# Questions for a binder: edits against a DUF4280 domain-containing protein

The target is a DUF4280 domain-containing protein from Clostridium.

Target sequence: MGVEYIVRGAVMCCSCGSCPSNIKIPISHGSYVDNVPILNKTDNTTANISTFGICILTEKPCVVSPGQWTDVQEDKLISGNPALTTNSIMFTNCGGIIRFITSGQ

Starting binder sequence: DRLLRLLMRIANDVKKAYDNPKELRKVLKKHYKRLKKSLKTEKVSRRSYRLLKNLKIILDILRRRNKKDKKIQSITKRMIKLIDDKMKKVQ

Predicted complex (target, then binder):
């Protein structure tokens, strides 16, 4: 998969989780690809990221709030913050990594 | 589970050094030795197996981010080989 911007509904997985999850963005930042809202670095709370089922390490839901997206597209600002791409990741507190399986596109 | 604890420590140390190549090289070098030793002696639980796969994902990301750093490329390649070799034996 090439590097693409992340839009609402992109599929994520956590390396320590039991199932994938779709990224949410209840209120758009105002930028779109084919009428689907683009996500940025600030989309890092439970409003955007639900659980990935049960974490293999804690035996509890893997949630983040707030998390820290890395490997974001620093030269593409969506409402003043770097866009998320298929290269973007987030380390979890338990040593896992959240990464994108699809861009939502 | 000593291997499990080691794998969790490696992930945390890499997280802290993620944006600092000098520190990252130090962390990877230290943990390569520990991982090699631990994989020779420790049994691999279901949870440790999942964390080995996690570490492999982390190492691949580090290689993508640090293509021009020959030391990081060498260390991560050797760590991936240790993991791959061990996972073959466990299956």
């Amino acid at each position: 998969m090439g590097v693409e911007y992340i839009v609402r509904g992109a599929v994520m997985c956590c390396s320590c989780g039991s199932c994938p999850s779709n990224i949410k963005i209840p209120i758009s930042h105002g930028s779109y690809v084919d009428n689907v809202p683009i996500l940025n670095k600030t989309d890092n709370t439970t409003a955007n990221i639900s659980t990935f089922g049960i974490c293999i390490l804690t035996e509890k839901p893997c949630v983040v709030s707030p998390g820290q997206w890395t490997d974001v597209q620093e030269d593409k600002l969506i409402s003043g913050n770097p866009a998320l791409t298929t290269n973007s990741i987030m380390f979890t507190n338990c040593g896992g990594i959240i990464r994108f399986i699809t861009s939502g596109q | 589970d000593r291997l499990l604890r080691l794998l969790m420590r490696i992930a945390n140390d890499v997280k802290k050094a993620y944006d600092n190549p000098k520190e990252l090289r130090k962390v990877l070098k230290k943990h390569y030795k520990r991982l090699k030793k631990s994989l020779k002696t420790e049994k691999v639980s279901r949870r440790s197996y999942r964390l080995l796969k996690n570490l492999k994902i982390i190492l691949d990301i580090l290689r993508r981010r640090n293509k021009k750093d020959k030391k990081i490329q060498s260390i991560t390649k050797r760590m991936i080989k240790l993991i791959d070799d061990k996972m073959k034996k466990v299956q």

Every structure and every outcome discussed here is computed; nobody has measured an affinity.

## p.Asn54Tyr

Problem: Take the starting design as the incumbent. Its Asn54, on helix 3, hydrogen-bonds to the target's Ser15, packs against it, and hydrogen-bonds to the backbone of the target's Gly95. Does p.Asn54Tyr improve complementarity at the interface with the target?

Solution: No, predicted binding worsens, and by a large margin. The incumbent stays. The model finds no placement for Tyr54 that it trusts, so there are no new contacts to read. A likely reason is size: a bulky aromatic ring replaces a small polar side chain.

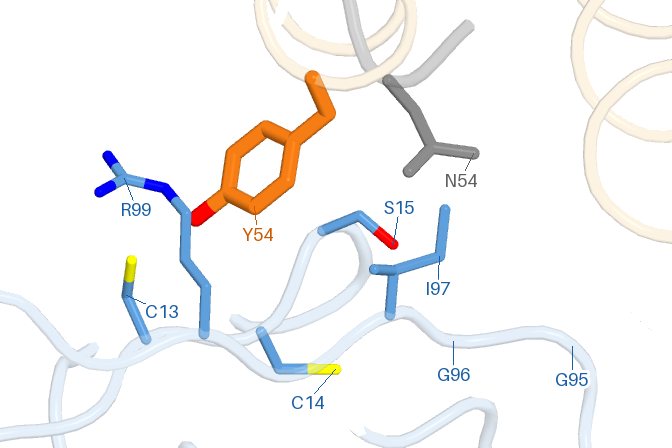
p.Asn54Tyr beside the target's Ser15, Gly95 and Gly96, with the old side chain in gray, the new one in orange and the target's residues in blue. In every panel, a dashed line is a polar contact in that particular model; only those that persist from model to model count as bonds in the text.

## p.Lys89Glu

Problem: Lys89 sits on helix 4 and has no steady contact with the target. What's the likely effect of p.Lys89Glu, which reverses its charge?

Solution: Likely no real change in predicted binding, and the incumbent stays. Glu89 has no steady target contact either. The charge flip probably matters little because it happens away from the interface.

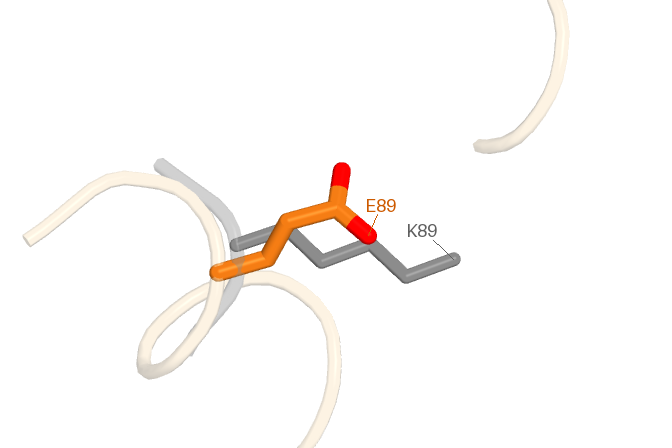
p.Lys89Glu, with no target residue close enough to be drawn.

## p.Glu23Lys/Arg50Lys/Leu55Ala

Problem: Glu23, on helix 2, and Leu55, on helix 3, touch nothing steadily on the target. Arg50, on helix 3, hydrogen-bonds to the backbone of the target's Ser15 and Gly17 and packs on its Ile56. Describe the binding consequence of the p.Glu23Lys/Arg50Lys/Leu55Ala variant.

Solution: Decline, as predicted, so the incumbent stays. Lys50 keeps Ile56 and the Gly17 backbone bond but loses the one to Ser15. Binder Arg64 also loses its salt bridge with the target's Asp71 and its hydrogen bonds to Asn87. Fewer polar contacts may explain the decline, but the three edits can't be separated.

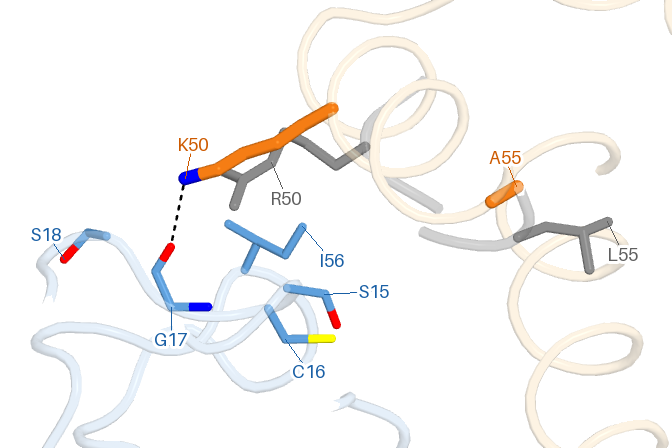
p.Arg50Lys and p.Leu55Ala near the target's Ser15, Gly17 and Ile56.

## p.Lys15Arg/Asp19Asn/Arg65Lys

Problem: On helix 1, Lys15 packs on the target's Phe91. Asp19, in the loop after it, has no steady contact. Arg65, on helix 3, packs on the target's Asp71 and forms a salt bridge with it. Before I put p.Lys15Arg/Asp19Asn/Arg65Lys on the order sheet, tell me: does it hurt binding to the target?

Solution: Yes, predicted binding suffers, and the incumbent stays. Arg15 still packs on Phe91, Asn19 gains a hydrogen bond to the target's Thr70, and Lys65 keeps the salt bridge. Elsewhere, Arg64 loses its salt bridge with Asp71 and its bond to the Asn87 backbone, and Arg50 loses its bond to the Ser15 backbone. The new bond probably doesn't repay those losses; which edit causes them is unclear.

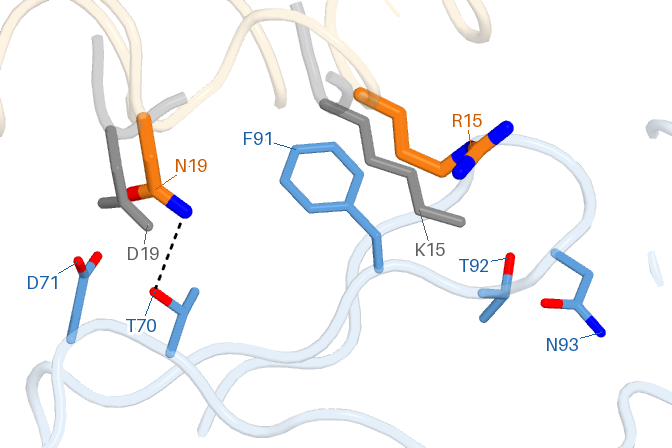
p.Lys15Arg and p.Asp19Asn near the target's Thr70, Asp71 and Phe91.

## p.Lys15Arg/Arg50Lys/Arg65Lys

Problem: The incumbent is unchanged: Lys15 lies on Phe91, Arg50 reaches the Ser15 and Gly17 backbone and Ile56, and Arg65 pairs with Asp71. Suppose someone swapped in p.Lys15Arg/Arg50Lys/Arg65Lys. Would that be an upgrade for binding?

Solution: No, a predicted downgrade, and the incumbent stays. Arg15 holds Phe91 and Lys65 holds its salt bridge, but Lys50 keeps only Ile56. Leu51 gains packing on Ile56, while Arg64 loses its salt bridge and its hydrogen bonds to Asn87. Positive charge is preserved at all three positions, so charge alone probably isn't enough here.

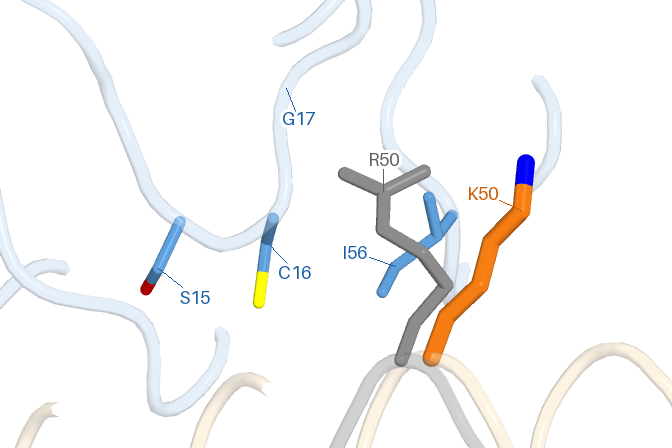
p.Arg50Lys near the target's Ser15, Gly17 and Ile56.

## p.Lys15Arg

Problem: Now one edit by itself. Lys15, on helix 1, packs on the target's Phe91. I'm sorry to bother you, but could you say whether p.Lys15Arg is a favourable change for binding the target?

Solution: Unfavourable, by prediction; the incumbent stays. Arg15 still packs on Phe91, so the direct contact gives no explanation. What disappears is at Arg64: its salt bridge with Asp71 and its hydrogen bonds to Asn87. The larger Arg15 may disturb that neighbourhood, though the contacts don't show how.

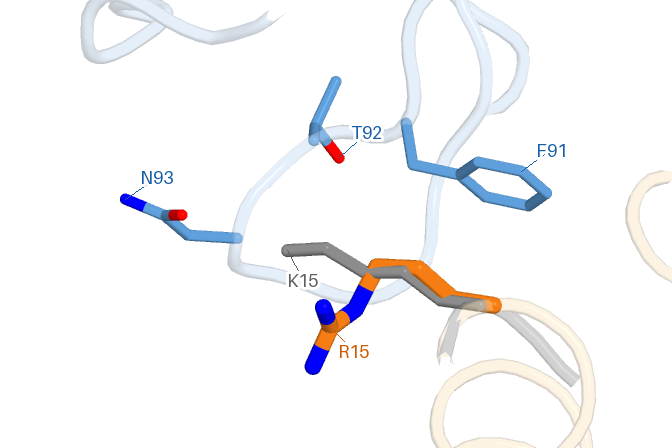
p.Lys15Arg near the target's Phe91, Thr92 and Asn93.

## p.Met8Phe/Lys15Val/Tyr18Ile

Problem: Three helix 1 residues change together. Met8 packs on the target's Leu57, and Lys15 on its Phe91. Tyr18 packs on Thr70, Asp71, Ile89 and Phe91, and hydrogen-bonds to Asp71. Does p.Met8Phe/Lys15Val/Tyr18Ile improve complementarity at the interface with the target?

Solution: No, predicted binding worsens greatly, and the incumbent stays. The predicted complex is too uncertain to assign contacts to any of the new side chains. Ile18 cannot make a side-chain hydrogen bond to Asp71, which may contribute, but the mutant doesn't isolate that edit.

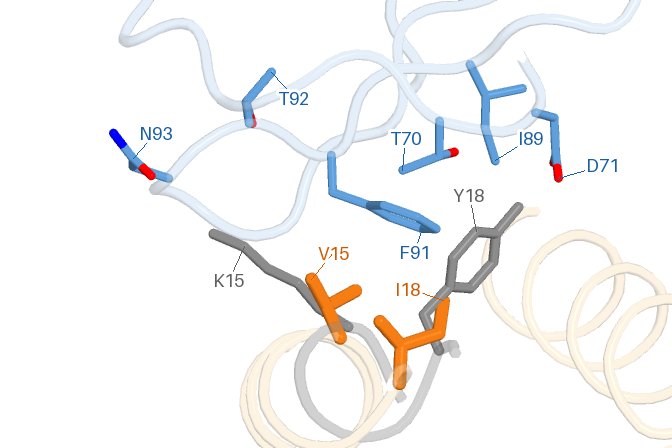
p.Lys15Val and p.Tyr18Ile near the target's Asp71, Ile89 and Phe91.

## p.Arg64Glu

Problem: Arg64, on helix 3, forms a salt bridge with the target's Asp71. It also packs on Asn87 and hydrogen-bonds to both its side chain and its backbone. What's the likely effect of p.Arg64Glu?

Solution: Likely a loss in predicted binding, a plain one, so the incumbent stays. Glu64 makes no steady target contact. Arg50 also loses its bond to the Ser15 backbone, and Arg65 its packing on Asp71. The likely reason is charge: a negative side chain can't form a salt bridge with a negative aspartate.

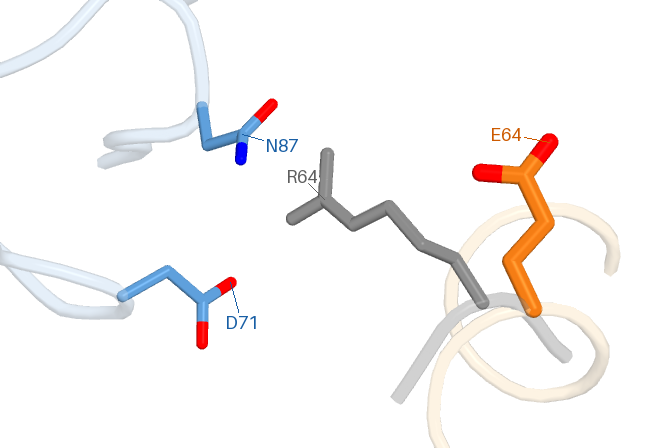
p.Arg64Glu near the target's Asp71 and Asn87.

## p.Leu51Trp/Asn54Thr/Arg65Tyr

Problem: All three residues are on helix 3. Leu51 packs on the target's Leu57, Asn54 bonds to Ser15 and the Gly95 backbone, and Arg65 pairs with Asp71. Describe the binding consequence of the p.Leu51Trp/Asn54Thr/Arg65Tyr variant.

Solution: Decline, and a large one by prediction; the incumbent stays. No reliable arrangement emerges for the new side chains. Tyr65 gives up the positive charge facing Asp71, and Trp51 is much bulkier than leucine. Either could contribute, but the blame can't be divided.

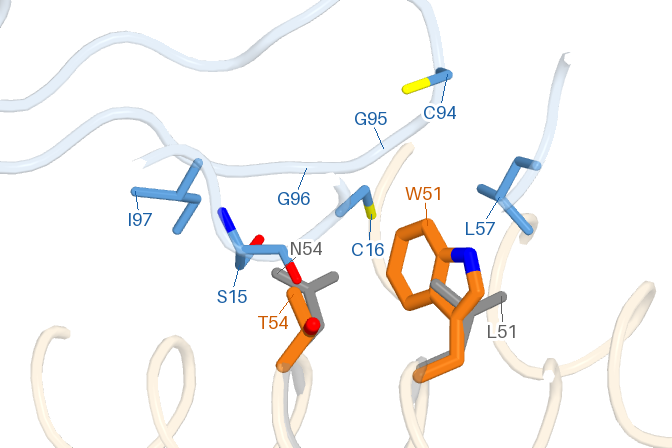
p.Leu51Trp and p.Asn54Thr laid onto the earlier design's pose, near the target's Ser15, Leu57 and Gly95.

## p.Ala11Arg/Tyr18Met/Arg47Lys

Problem: On helix 1, Ala11 packs on the target's Gly95 and Tyr18 covers Thr70, Asp71, Ile89 and Phe91, with a hydrogen bond to Asp71. On helix 3, Arg47 packs on Leu57 and bonds to the backbone of Ile56 and Leu57. Before I put p.Ala11Arg/Tyr18Met/Arg47Lys on the order sheet, tell me: does it hurt binding to the target?

Solution: Yes, predicted binding suffers badly, and the incumbent stays. The model can't place the altered interface with confidence. A long, charged arginine replacing a small alanine against Gly95 may be one problem, and losing the tyrosine another; the combination doesn't say which dominates.

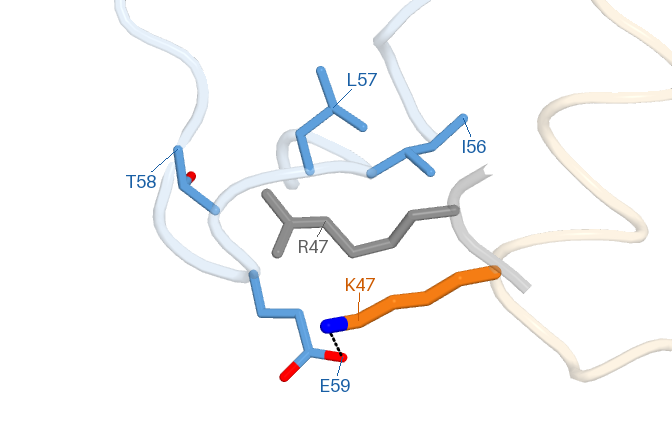
p.Arg47Lys near the target's Ile56, Leu57 and Glu59.

## p.Arg50Ile/Ile57Thr/Arg65His

Problem: Again on helix 3, Arg50 bonds to the Ser15 and Gly17 backbone and packs on Ile56, Ile57 packs on the target's Arg99, and Arg65 pairs with Asp71. Suppose someone swapped in p.Arg50Ile/Ile57Thr/Arg65His. Would that be an upgrade for binding?

Solution: No, a steep predicted downgrade; the incumbent stays. The new residues have no dependable positions to interpret. Ile50 can't replace arginine's side-chain hydrogen bonds, a plausible part of the loss, but its share is unknown.

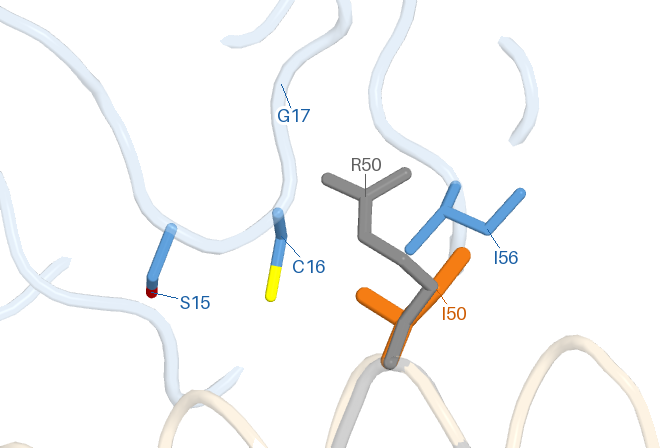
p.Arg50Ile laid onto the earlier design's pose, near the target's Ser15, Gly17 and Ile56.

## p.Tyr18Phe

Problem: This edit removes a single hydroxyl group. Tyr18, on helix 1, packs on the target's Thr70, Asp71, Ile89 and Phe91, and hydrogen-bonds to Asp71. I'm sorry to bother you, but could you say whether p.Tyr18Phe is a favourable change for binding the target?

Solution: Unfavourable, and strongly so in the prediction. The incumbent stays. Phe18 keeps the aromatic ring, yet the model loses confidence in how the partners fit together. With no other edit present, the missing hydroxyl, and with it the bond to Asp71, is the likely cause.

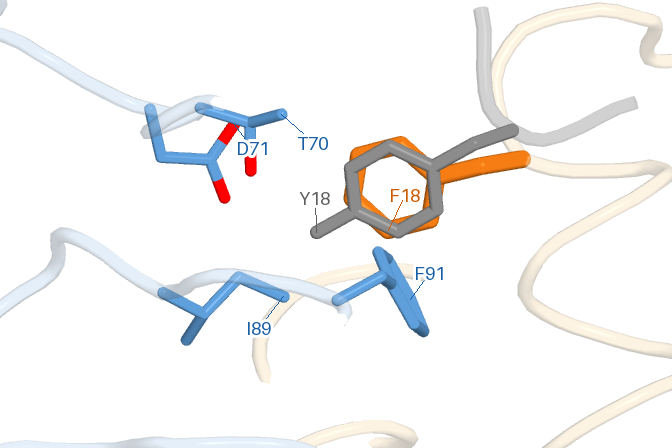
p.Tyr18Phe near the target's Thr70, Asp71, Ile89 and Phe91.

## p.Leu51Met/Ile61Val/Arg64Glu

Problem: On helix 3, Leu51 packs on the target's Leu57 and Ile61 on its Ile89 and Ile97. Arg64 holds the salt bridge with Asp71 and the contacts with Asn87. Does p.Leu51Met/Ile61Val/Arg64Glu improve complementarity at the interface with the target?

Solution: Yes, predicted binding improves, and this mutant becomes the incumbent. Met51 keeps Leu57. Val61 keeps Ile97, drops Ile89 and gains Arg99. Glu64 has no steady contact. Val14 now packs on Phe91 and Lys15 hydrogen-bonds to Asn93, although Asp19 comes close to the like-charged Asp71, Arg50 loses its Ser15 backbone bond, and Asn54 and Ile57 lose some packing. Since p.Arg64Glu alone is predicted to hurt, the gain probably depends on one or both of the other edits.

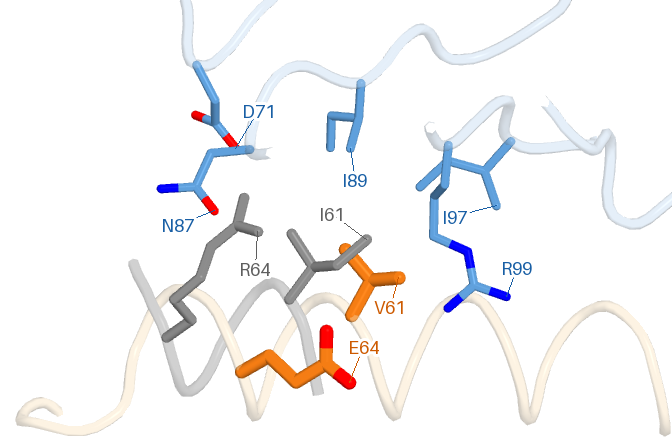
p.Ile61Val and p.Arg64Glu near the target's Asp71, Asn87, Ile97 and Arg99.

## p.Tyr49Phe

Problem: Tyr49, on helix 3 of the new incumbent, has no steady target contact. What's the likely effect of p.Tyr49Phe?

Solution: Likely no real change in predicted binding; the incumbent stays. Phe49 doesn't reach the target either. Compare Tyr18: removing a hydroxyl probably costs little where it has no partner on the target.

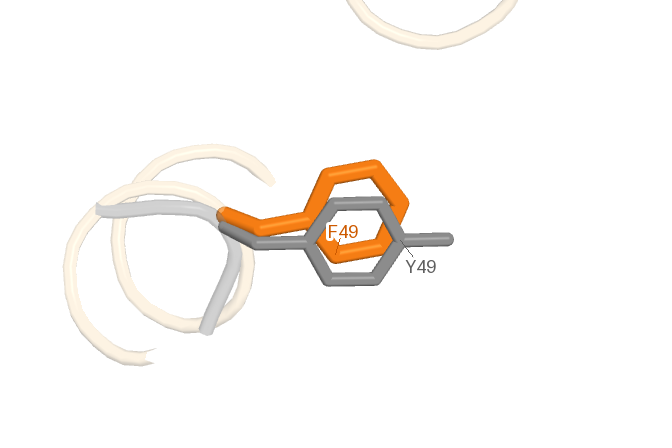
p.Tyr49Phe, with no target residue close enough to be drawn.

## p.Asn12Arg

Problem: Asn12 is on helix 1, next in sequence to Ala11, but makes no steady contact with the target. Describe the binding consequence of the p.Asn12Arg variant.

Solution: None, as predicted, and the incumbent stays. Arg12 finds no steady target contact. The added size and charge probably go unnoticed because they don't engage the target.

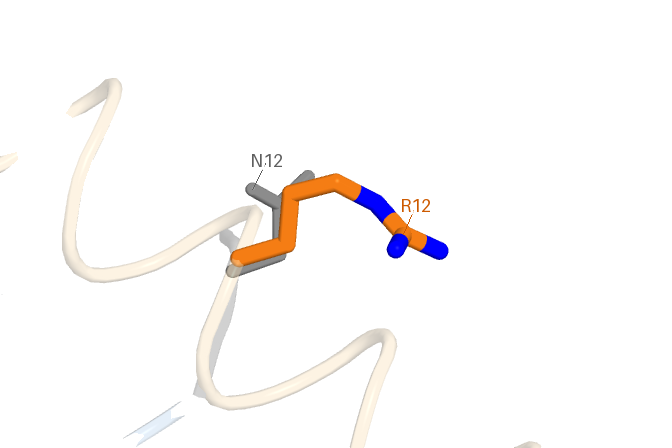
p.Asn12Arg, with no target residue close enough to be drawn.

## p.Arg65Lys

Problem: In the incumbent, Arg65 on helix 3 forms a salt bridge with the target's Asp71, hydrogen-bonds to the backbone of Asn87 and packs on Asn87. Before I put p.Arg65Lys on the order sheet, tell me: does it hurt binding to the target?

Solution: No, it actually helps, by prediction, and the mutant becomes the incumbent. Lys65 keeps the salt bridge and the backbone bond, and now packs on Asp71 and Ile89. Lysine probably works because it retains the positive charge while its carbon chain can lie against a hydrophobic residue.

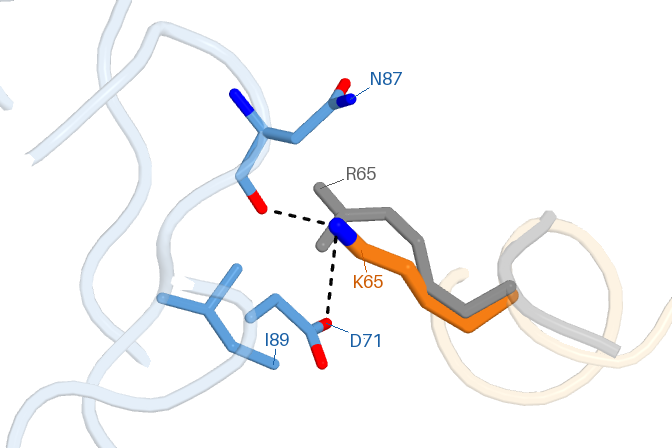
p.Arg65Lys near the target's Asp71, Asn87 and Ile89.

## p.Asp60Glu

Problem: Asp60, on helix 3, has no steady contact with the target. Suppose someone swapped in p.Asp60Glu. Would that be an upgrade for binding?

Solution: No, more of a wash in the prediction, so the incumbent stays. Glu60 makes no steady contact either. The charge is the same and the side chain only slightly longer, so little change is unsurprising.

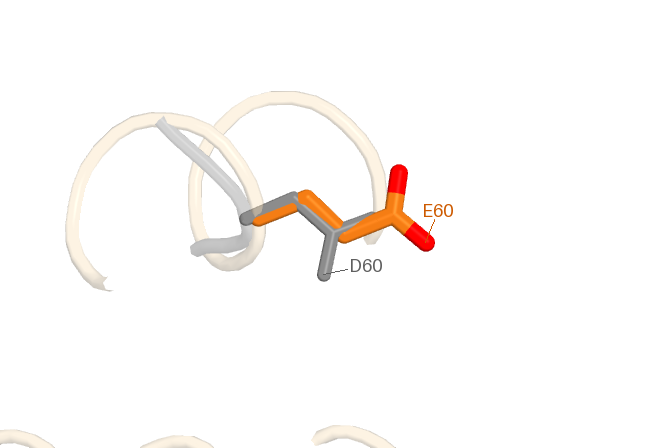
p.Asp60Glu, with no target residue close enough to be drawn.

## p.Tyr18Arg

Problem: Tyr18 still packs on Thr70, Asp71, Ile89 and Phe91 and hydrogen-bonds to Asp71. An arginine would bring positive charge towards that aspartate. I'm sorry to bother you, but could you say whether p.Tyr18Arg is a favourable change for binding the target?

Solution: Unfavourable, with a large predicted loss; the incumbent stays. Arg18 packs only on Phe91 and makes no contact with Asp71. Ile58 gains Phe91, but Ala11 loses Gly95 and Arg50 loses a salt bridge with the target's Glu59. Opposite charge probably can't replace tyrosine's mix of aromatic surface and hydroxyl.

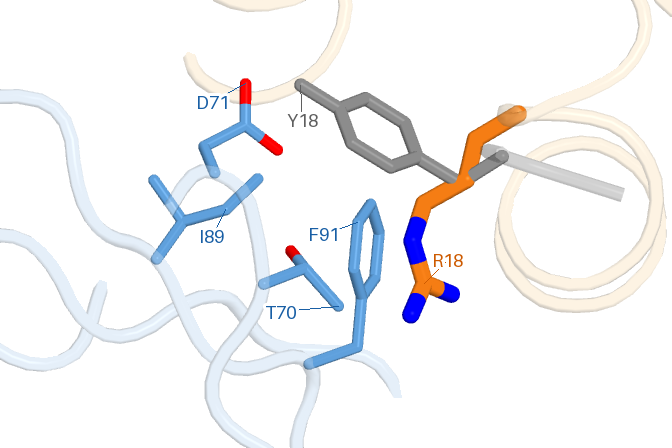
p.Tyr18Arg near the target's Thr70, Asp71, Ile89 and Phe91.

## p.Lys15Arg/Asp19Asn/Arg50Lys

Problem: In the incumbent, Lys15 packs on Phe91 and hydrogen-bonds to Asn93, Asp19 sits near the like-charged Asp71, and Arg50 packs on Ile56 and forms a salt bridge with Glu59. Does p.Lys15Arg/Asp19Asn/Arg50Lys improve complementarity at the interface with the target?

Solution: No, predicted binding is unchanged, and the incumbent stays. Arg15 keeps both contacts. Asn19 sheds the like charge and gains a hydrogen bond to Thr70, while Lys50 keeps Ile56 but loses the salt bridge. Gains and losses may offset each other, though the individual effects are hidden.

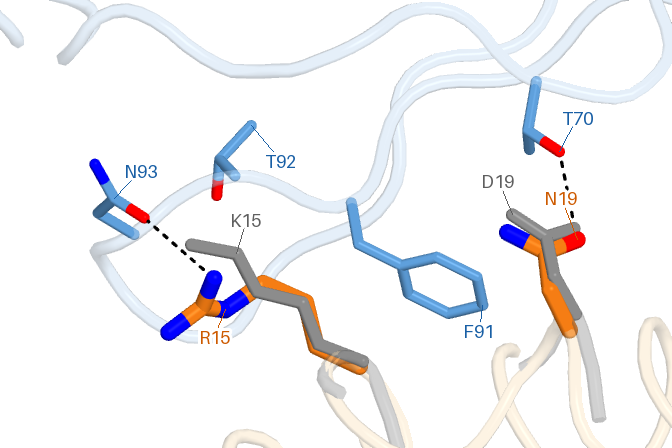
p.Lys15Arg and p.Asp19Asn near the target's Thr70, Phe91 and Asn93.

## The design that remains

The overall best carries p.Leu51Met/Ile61Val/Arg64Glu/Arg65Lys, and its predicted binding is far better than the starting design's.

Final binder sequence: DRLLRLLMRIANDVKKAYDNPKELRKVLKKHYKRLKKSLKTEKVSRRSYRMLKNLKIILDVLREKNKKDKKIQSITKRMIKLIDDKMKKVQ

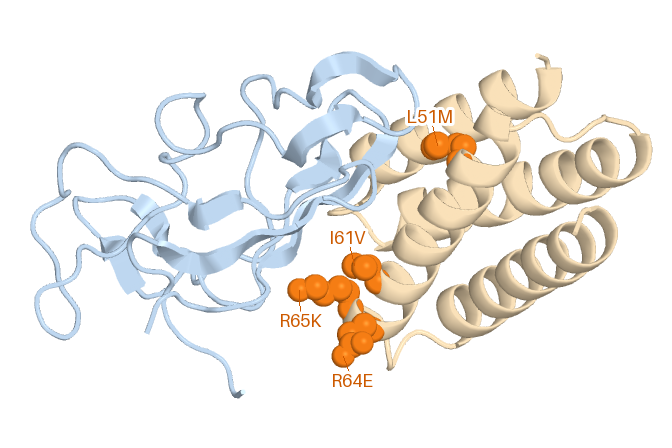
The whole final complex, with the target in pale blue, the binder in pale orange, and the side chains that differ from the start as orange spheres.

## What does this target want from a binder?

The predictions favor two binder helices, 1 and 3, that pair hydrophobic packing with well-placed polar groups. Tyr18 is the clearest requirement: phenylalanine and arginine each fail badly alone, so keep both its ring and its hydroxyl for Asp71, Ile89 and Phe91.

At position 54, keep the small, polar asparagine for Ser15 and Gly95, and avoid tyrosine. At 65, favor a positive side chain facing Asp71; lysine is the better choice once the position 51, 61 and 64 edits are in place. Position 64 depends on context: glutamate hurts alone but belongs to a winning combination.

Flexible or modest hydrophobic residues suit positions 8, 51 and 61, against Leu57, Ile97 and Arg99, though no edit there was tested alone. Small Ala11 fits beside Gly95. Arg47 reaches the target's backbone, and Arg50 can pair with Glu59, but the evidence on replacing either is tangled with other edits. Lys15 suits Phe91; arginine there hurts alone in the starting design, yet is tolerated within a later combination.

Finally, don't expect much from positions 12, 49, 60 and 89, where the edits tried touch nothing on the target and change little.